# Minibinder swaps against a bacterial DUF3883 domain-containing protein

The binder covered an exposed strand edge on its target, a bacterial DUF3883 domain-containing protein, along with neighbouring loops and a helix near the N-terminus. All structures and outcomes here were computed rather than measured, with each swap's effect inferred from a predicted interface.

Target sequence: MNPLDLIKAKRQHLARLANQNGAAGELRALDTMAEWRPRPKGKELHILLAALRDTGVFIKPSSFDAIELPGSITLDFHDAEAVRAALPSMVFIEIKTANQARVKDDFSGFFFALTESEIAAAEALGTRHRVALFNNITGAALLTSVADIMARAKSSSWQVSVQL

Starting 63-residue minibinder: GRKIYFFLFIDGKPNYDTPEGLEETIRGFLDMLEDTTDPDEAEFVIEVLEELIALAKIRAAER

Backbone model:
Amino acid sequence: MNPLDLIKAKRQHLARLANQNGAAGELRALDTMAEWRPRPKGKELHILLAALRDTGVFIKPSSFDAIELPGSITLDFHDAEAVRAALPSMVFIEIKTANQARVKDDFSGFFFALTESEIAAAEALGTRHRVALFNNITGAALLTSVADIMARAKSSSWQVSVQL
Amino acid sequence: GRKIYFFLFIDGKPNYDTPEGLEETIRGFLDMLEDTTDPDEAEFVIEVLEELIALAKIRAAER
């Protein structure tokens, strides 16, 4: 099979399964980590982002996937005061998954992307931001940071996707 | 809007200069298609792959 035919077949497959595969991979990561909550939605997310803005931290709504909270904290994200009080204990998690056995347990050989908004969130949140890497084939996991990833990557490039 | 992607290869780099390196780089982008949950990322990666395949064809014709 020539590479263009493979790319076209992969594109069609991905389009049919995008919602299923993406949701399944992220849900498996969330189920594995007891202190993680999925990114809040709707009003809960607006309250969280407003609480962050009150501290001078500005991130885009889709710039993270999950929140880690210590198990001793029970939090109702509709309670703006409680959210504000819990902010210092929150860690914002970006989840990336690999589906190839050749990606090593330390994630050497992993090829992936971060958006500008995800990198900006890491910069704005500092130590309250982490990148979690999961290998769905091997079961490997690595909790790391954008800074550590950048130190390990030998090259990187910015590419612009124009949405029409 | 626009999305800007920052491509990362942990403990490695894309290599377009040798047949083996180009194959490895193409494989990396194919892995991203399997891994991604973002249709915009998928479309962008496909565009990159089309450019890499065009490069591979040019290199094959030069032999």
């Amino acid at each position: 099979m020539n590479p263009l035919d493979l790319i076209k077949a992969k594109r069609q497959h991905l389009a049919r399964l995008a919602n299923q595969n993406g949701a399944a991979g992220e849900l498996r990561a969330l189920d594995t980590m007891a202190e993680w909550r999925p990114r809040p939605k709707g009003k809960e997310l607006h309250i969280l982002l407003a609480a962050l803005r009150d501290t001078g931290v500005f991130i885009k709504p889709s710039s993270f996937d999950a929140i880690e909270l210590p198990g001793s904290i029970t939090l109702d994200f509709h309670d703006a005061e409680a959210v504000r009080a819990a902010l210092p204990s929150m860690v914002f998690i970006e989840i990336k998954t690999a589906n190839q056995a050749r990606v090593k347990d330390d994630f050497s050989g992993f090829f992936f992307a971060l958006t500008e908004s995800e990198i900006a969130a890491a910069e704005a949140l500092g130590t309250r931001h982490r990148v979690a890497l999961f290998n769905n084939i091997t079961g490997a996991a690595l909790l790391t940071s954008v800074a550590d990833i950048m130190a390990r990557a030998k090259s990187s490039s910015w590419q612009v996707s124009v949405q029409l | 809007g626009r999305k800007i992607y920052f491509f990362l290869f942990i403990d490695g780099k894309p290599n377009y200069d040798t047949p083996e390196g180009l194959e490895e780089t193409i494989r990396g982008f194919l892995d991203m298609l399997e891994d991604t949950t973002d249709p915009d990322e998928a479309e962008f990666v496909i565009e990159v792959l089309e450019e890499l395949i065009a490069l591979a064809k040019i290199r094959a014709a030069e032999r």

The binder's first strand paired with the target backbone between G109 and E116. Its first helix crossed target F111 and reached the stretch from T97 to R102, while its second lay against target I7, R11 and L14. Each variant was made from the current lead and compared with it, beginning with the starting design.

## D40Y

Binder D40, in the second helix, had no consistent contact with the target. The tyrosine variant underperformed in silico. Y40 reached target L164, but contacts with target N99, Q100 and L4 were lost elsewhere, which may have outweighed the gain.

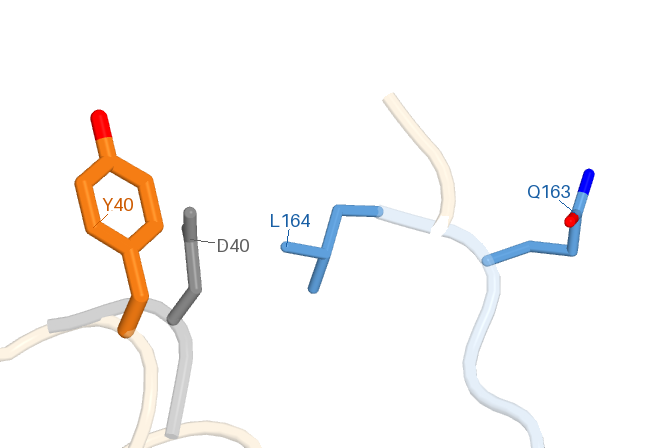
D40Y near target Q163 and L164, with the old side chain gray, the new one orange and target residues blue. Throughout, dashed lines are the polar contacts of just the one model drawn; the text goes by what most predictions agree on, which may be fewer bonds.

## D11L

Binder D11, in the loop after the first strand, hydrogen-bonded to target S108 and formed a salt bridge and backbone bond with R152, despite lying near acidic D106. With leucine, the modelled interface deteriorated sharply. L11 settled against target F107 and F112 and made the backbone bonds to G109 and F110 originally made by binder I10. The pose shifted, suggesting that burying the leucine pulled the strand out of register.

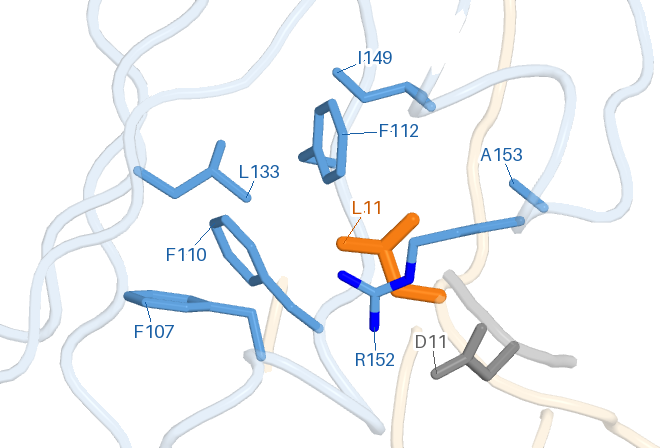
D11L with target residues including F107, F110, F112 and R152.

## L33H

Binder L33, in the first helix, rested against target K10. Histidine underperformed badly in silico, and the binder could not be placed reliably. A polar ring may be a poor partner for the hydrocarbon stretch of the lysine side chain.

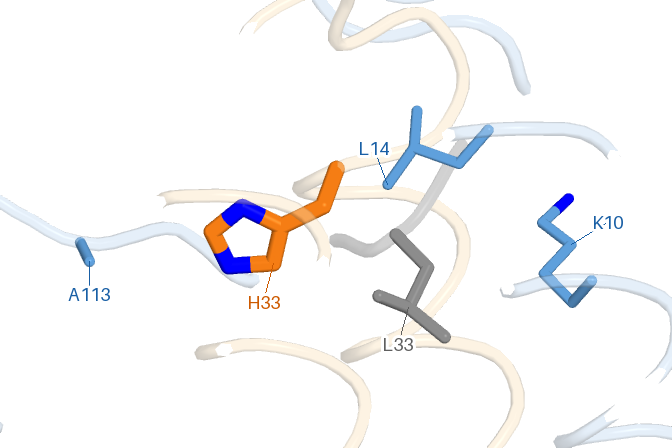
L33H laid onto the earlier design's pose, beside target K10, L14 and A113.

## E41K

This swap reversed the charge of binder E41, a second-helix residue that only grazed target A113. The modelled interface deteriorated greatly. K41 lay close to target K96, making repulsion a likely cause, and new contacts from binder F7 and L33 did not compensate.

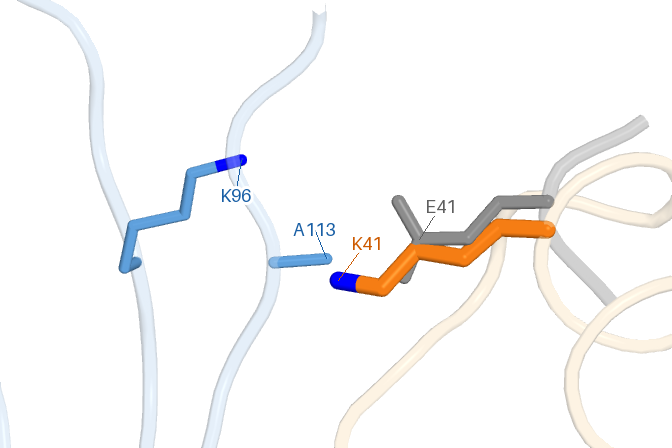
E41K beside target K96 and A113.

## N15T

Binder N15 sat in a loop without a regular partner on the target. The threonine variant underperformed by a wide margin in silico, and its placement was uncertain. The contacts do not explain this, though a beta-branched residue might disturb a loop shape that asparagine allows.

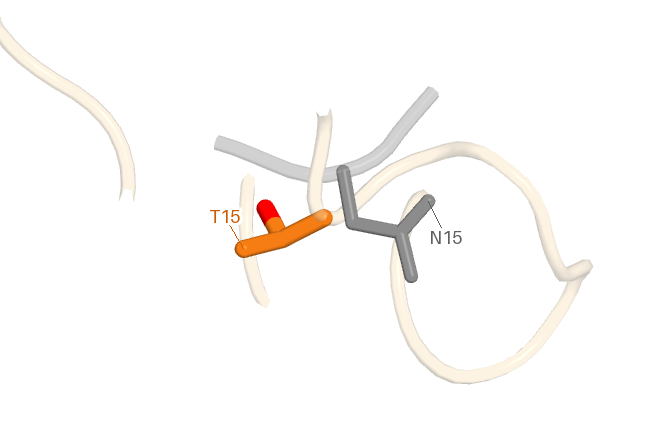
N15T laid onto the earlier design's pose, with no target residue close enough to draw.

## Y5Q

Binder Y5, on the first strand, lay across target A113 and T115. Glutamine made the modelled interface deteriorate steeply. Q5 only brushed target A113, L114, V160 and S161, suggesting that a flexible amide could not replace the ring's broad surface.

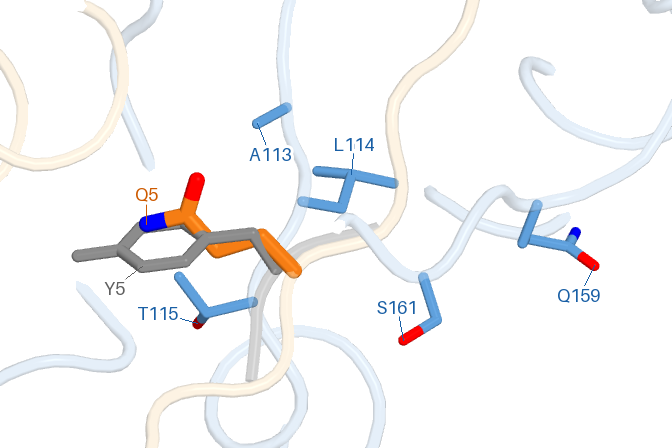
Y5Q among target A113, L114, T115, Q159 and S161.

## D35S

Binder D35, in the first helix, touched target T97 and A98 and hydrogen-bonded to Q100 and to both the backbone and side chain of N99. Serine underperformed in silico. It kept bonds to the N99 backbone and Q100 but lost T97 and A98. The smaller, neutral side chain probably filled this polar site less completely.

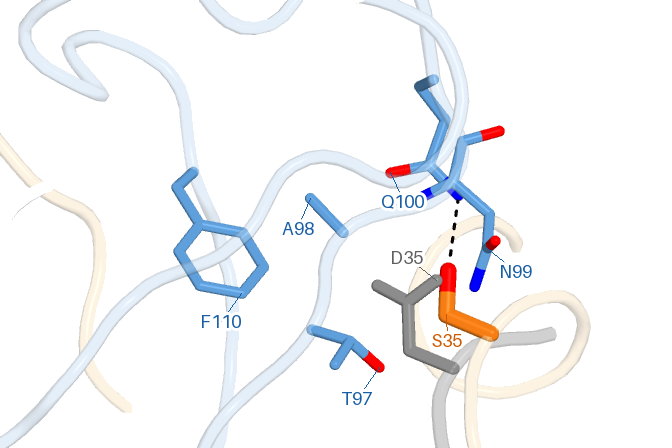
D35S with target T97, A98, N99, Q100 and F110.

## Y5A

Alanine removed the ring with which binder Y5 covered target A113 and T115. A large deterioration of the modelled interface followed, and no dependable binding arrangement emerged. Together with the glutamine result, this suggested that the ring helped seat the strand.

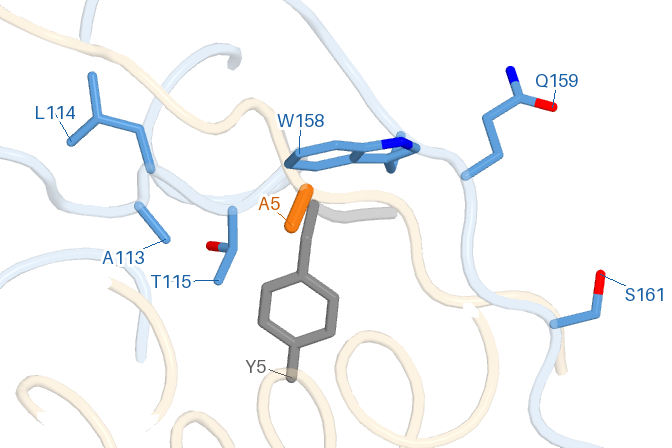
Y5A with target residues including A113, L114 and T115.

## D11F

Phenylalanine replaced binder D11, the polar partner of target S108 and R152. This variant heavily underperformed the current lead in silico. F11 entered the pocket lined by target F107, F112, L133 and I149, and the pose moved, with binder Y5 taking over from I4 in the backbone bond to target E116. As with leucine, a hydrophobic residue beside binder I10 apparently competed for its pocket and made the strand slip.

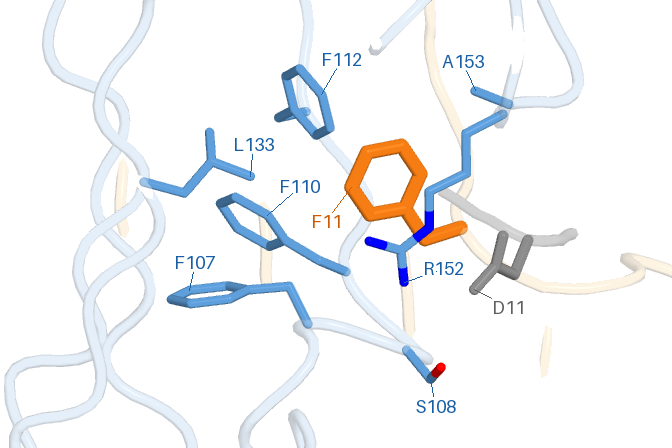
D11F with target residues including F107, F112, L133 and R152.

## F44L

Binder F44, in the second helix, made only glancing contact with target V160 and S161. With leucine, the modelled interface improved. L44 fitted against target Q159 and V160, perhaps because it could approach this strand more comfortably than a rigid ring. The variant became the current lead, and F44L was carried forward.

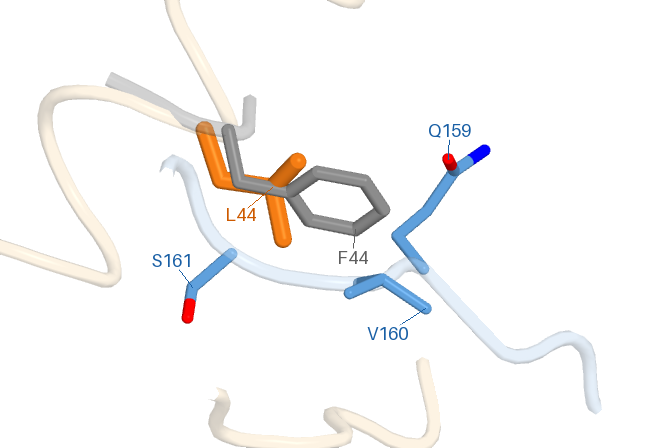
F44L beside target Q159, V160 and S161.

## F9P

Binder F9, on the first strand, leaned on target G109 and F111. Proline underperformed severely in silico. It touched the same residues, but neighbouring binder L8, I10 and D11 lost contacts with target F112, F110 and S108, respectively. Proline restricts the backbone and lacks an amide hydrogen, so it probably distorted the strand.

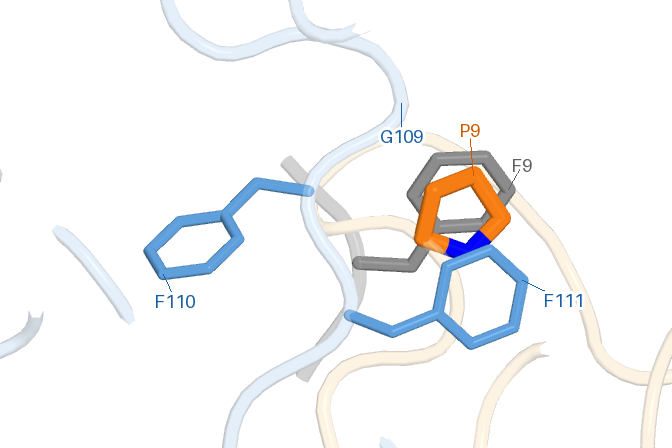
F9P beside target G109, F110 and F111.

## G28N

Binder G28, in the first helix, scarcely reached target F111. The asparagine variant outperformed the current lead in silico. N28 and binder F7 both gained contact with F111, and binder L8 with target A153, although salt bridges from binder E43 and E47 to target R11 disappeared. Fuller enclosure of F111 plausibly explained the gain. The current lead now carried G28N/F44L.

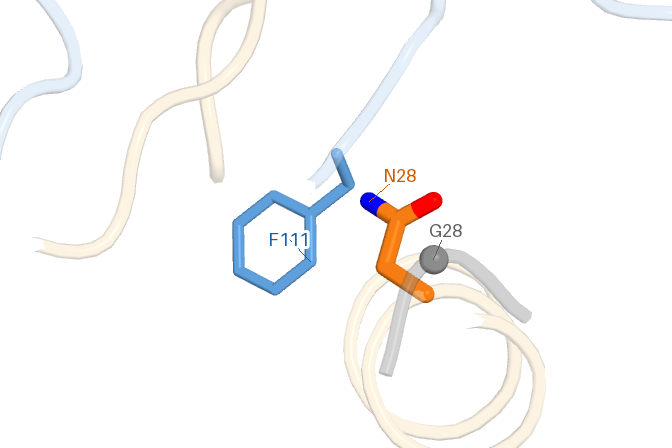
G28N beside target F111.

## F7D

In the current lead, binder F7 extended from the first strand to target F111, A113 and W158. The modelled interface deteriorated drastically with aspartate, leaving the binder's position unresolved. Putting a charge in place of a ring among these nonpolar residues was probably costly.

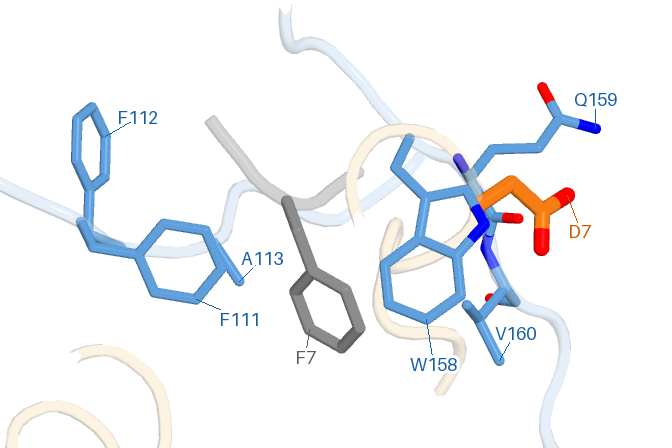
F7D laid onto the earlier design's pose, with target residues including F111, A113 and W158.

## D35E

This swap lengthened binder D35, which contacted target T97 through Q100, while keeping its charge. The variant underperformed markedly in silico. E35 still hydrogen-bonded to target N99 and Q100, but in a different pattern, and like serine it lost T97 and A98. The site therefore seemed to depend on aspartate's geometry, with charge alone insufficient.

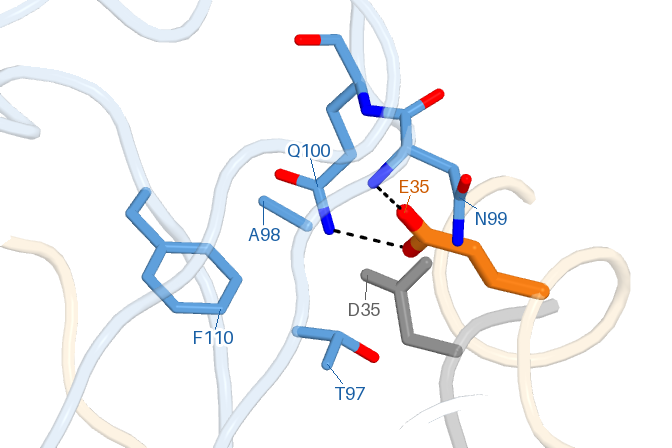
D35E with target T97, A98, N99, Q100 and F110.

## F29L

Binder F29, in the first helix, sat against target F111. Leucine caused the modelled interface to deteriorate strongly. L29 still touched F111, while binder D35 lost target T97 and binder T37 lost target G22. The larger aromatic side chain may have helped position the helix.

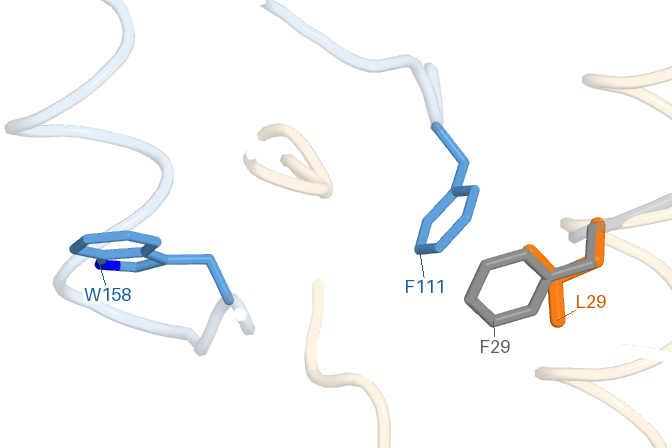
F29L near target F111 and W158.

## E41R

Arginine replaced binder E41, whose only contact was a faint one with target A113. In silico, the variant greatly underperformed the current lead. R41 lay near target K96, as lysine had, again pointing to repulsion between positive charges.

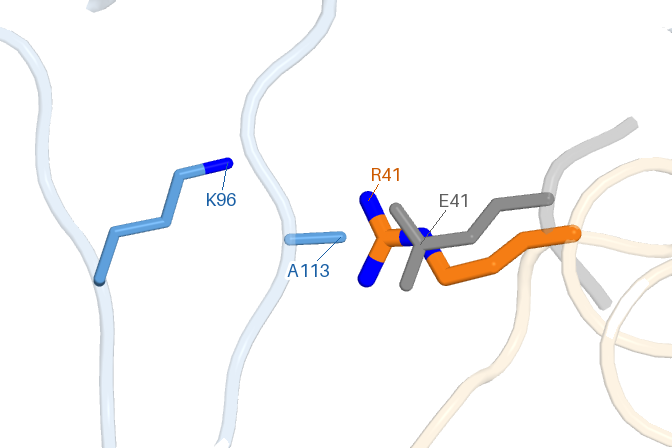
E41R beside target K96 and A113.

## L8Y

Binder L8, on the first strand, shared a backbone hydrogen bond with target F112 and nestled among F112, L114, M150 and A153. With tyrosine, the modelled interface deteriorated severely. Y8 lost these interactions and touched target F111 instead, suggesting that it was too bulky or polar for the pocket.

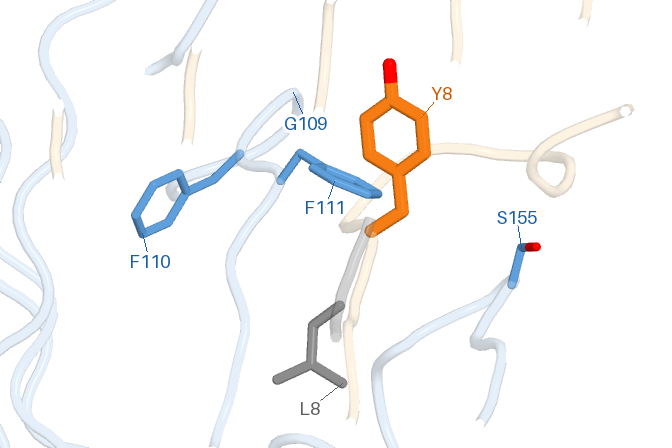
L8Y with the old binder laid onto the new pose, near target G109, F110, F111 and S155.

## G28N/F44L and the target's preferences

The best design overall was G28N/F44L, which outperformed the start in silico and had a confidently predicted interface.

Final sequence: GRKIYFFLFIDGKPNYDTPEGLEETIRNFLDMLEDTTDPDEAELVIEVLEELIALAKIRAAER

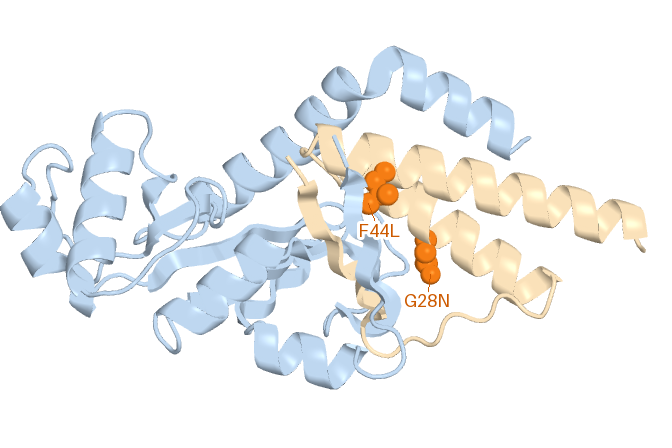
The final complex, with the target pale blue, the binder pale orange and the G28N/F44L side chains as orange spheres.

The predictions favored a binder strand paired in register with target G109 to E116, through backbone bonds from binder I4, F6, L8 and I10. Along it, they preferred aromatic rings at 5 and 7 and leucine in the pocket at 8, followed by aspartate at 11 facing target S108 and R152.

Target F111 was best surrounded by binder F7, F9, N28, F29 and M32, with asparagine preferred to glycine at 28 and phenylalanine to leucine at 29. Aspartate at binder position 35 suited the polar site around target N99, while leucines at 33 and 44 suited target K10 and V160, respectively.

On the binder, the predictions argued for keeping N15 and D40, although neither had a consistent target contact. They favored avoiding large hydrophobic residues at 11, proline at 9, tyrosine at 8, negative charge at 7, and positive charge at 41 beside target K96.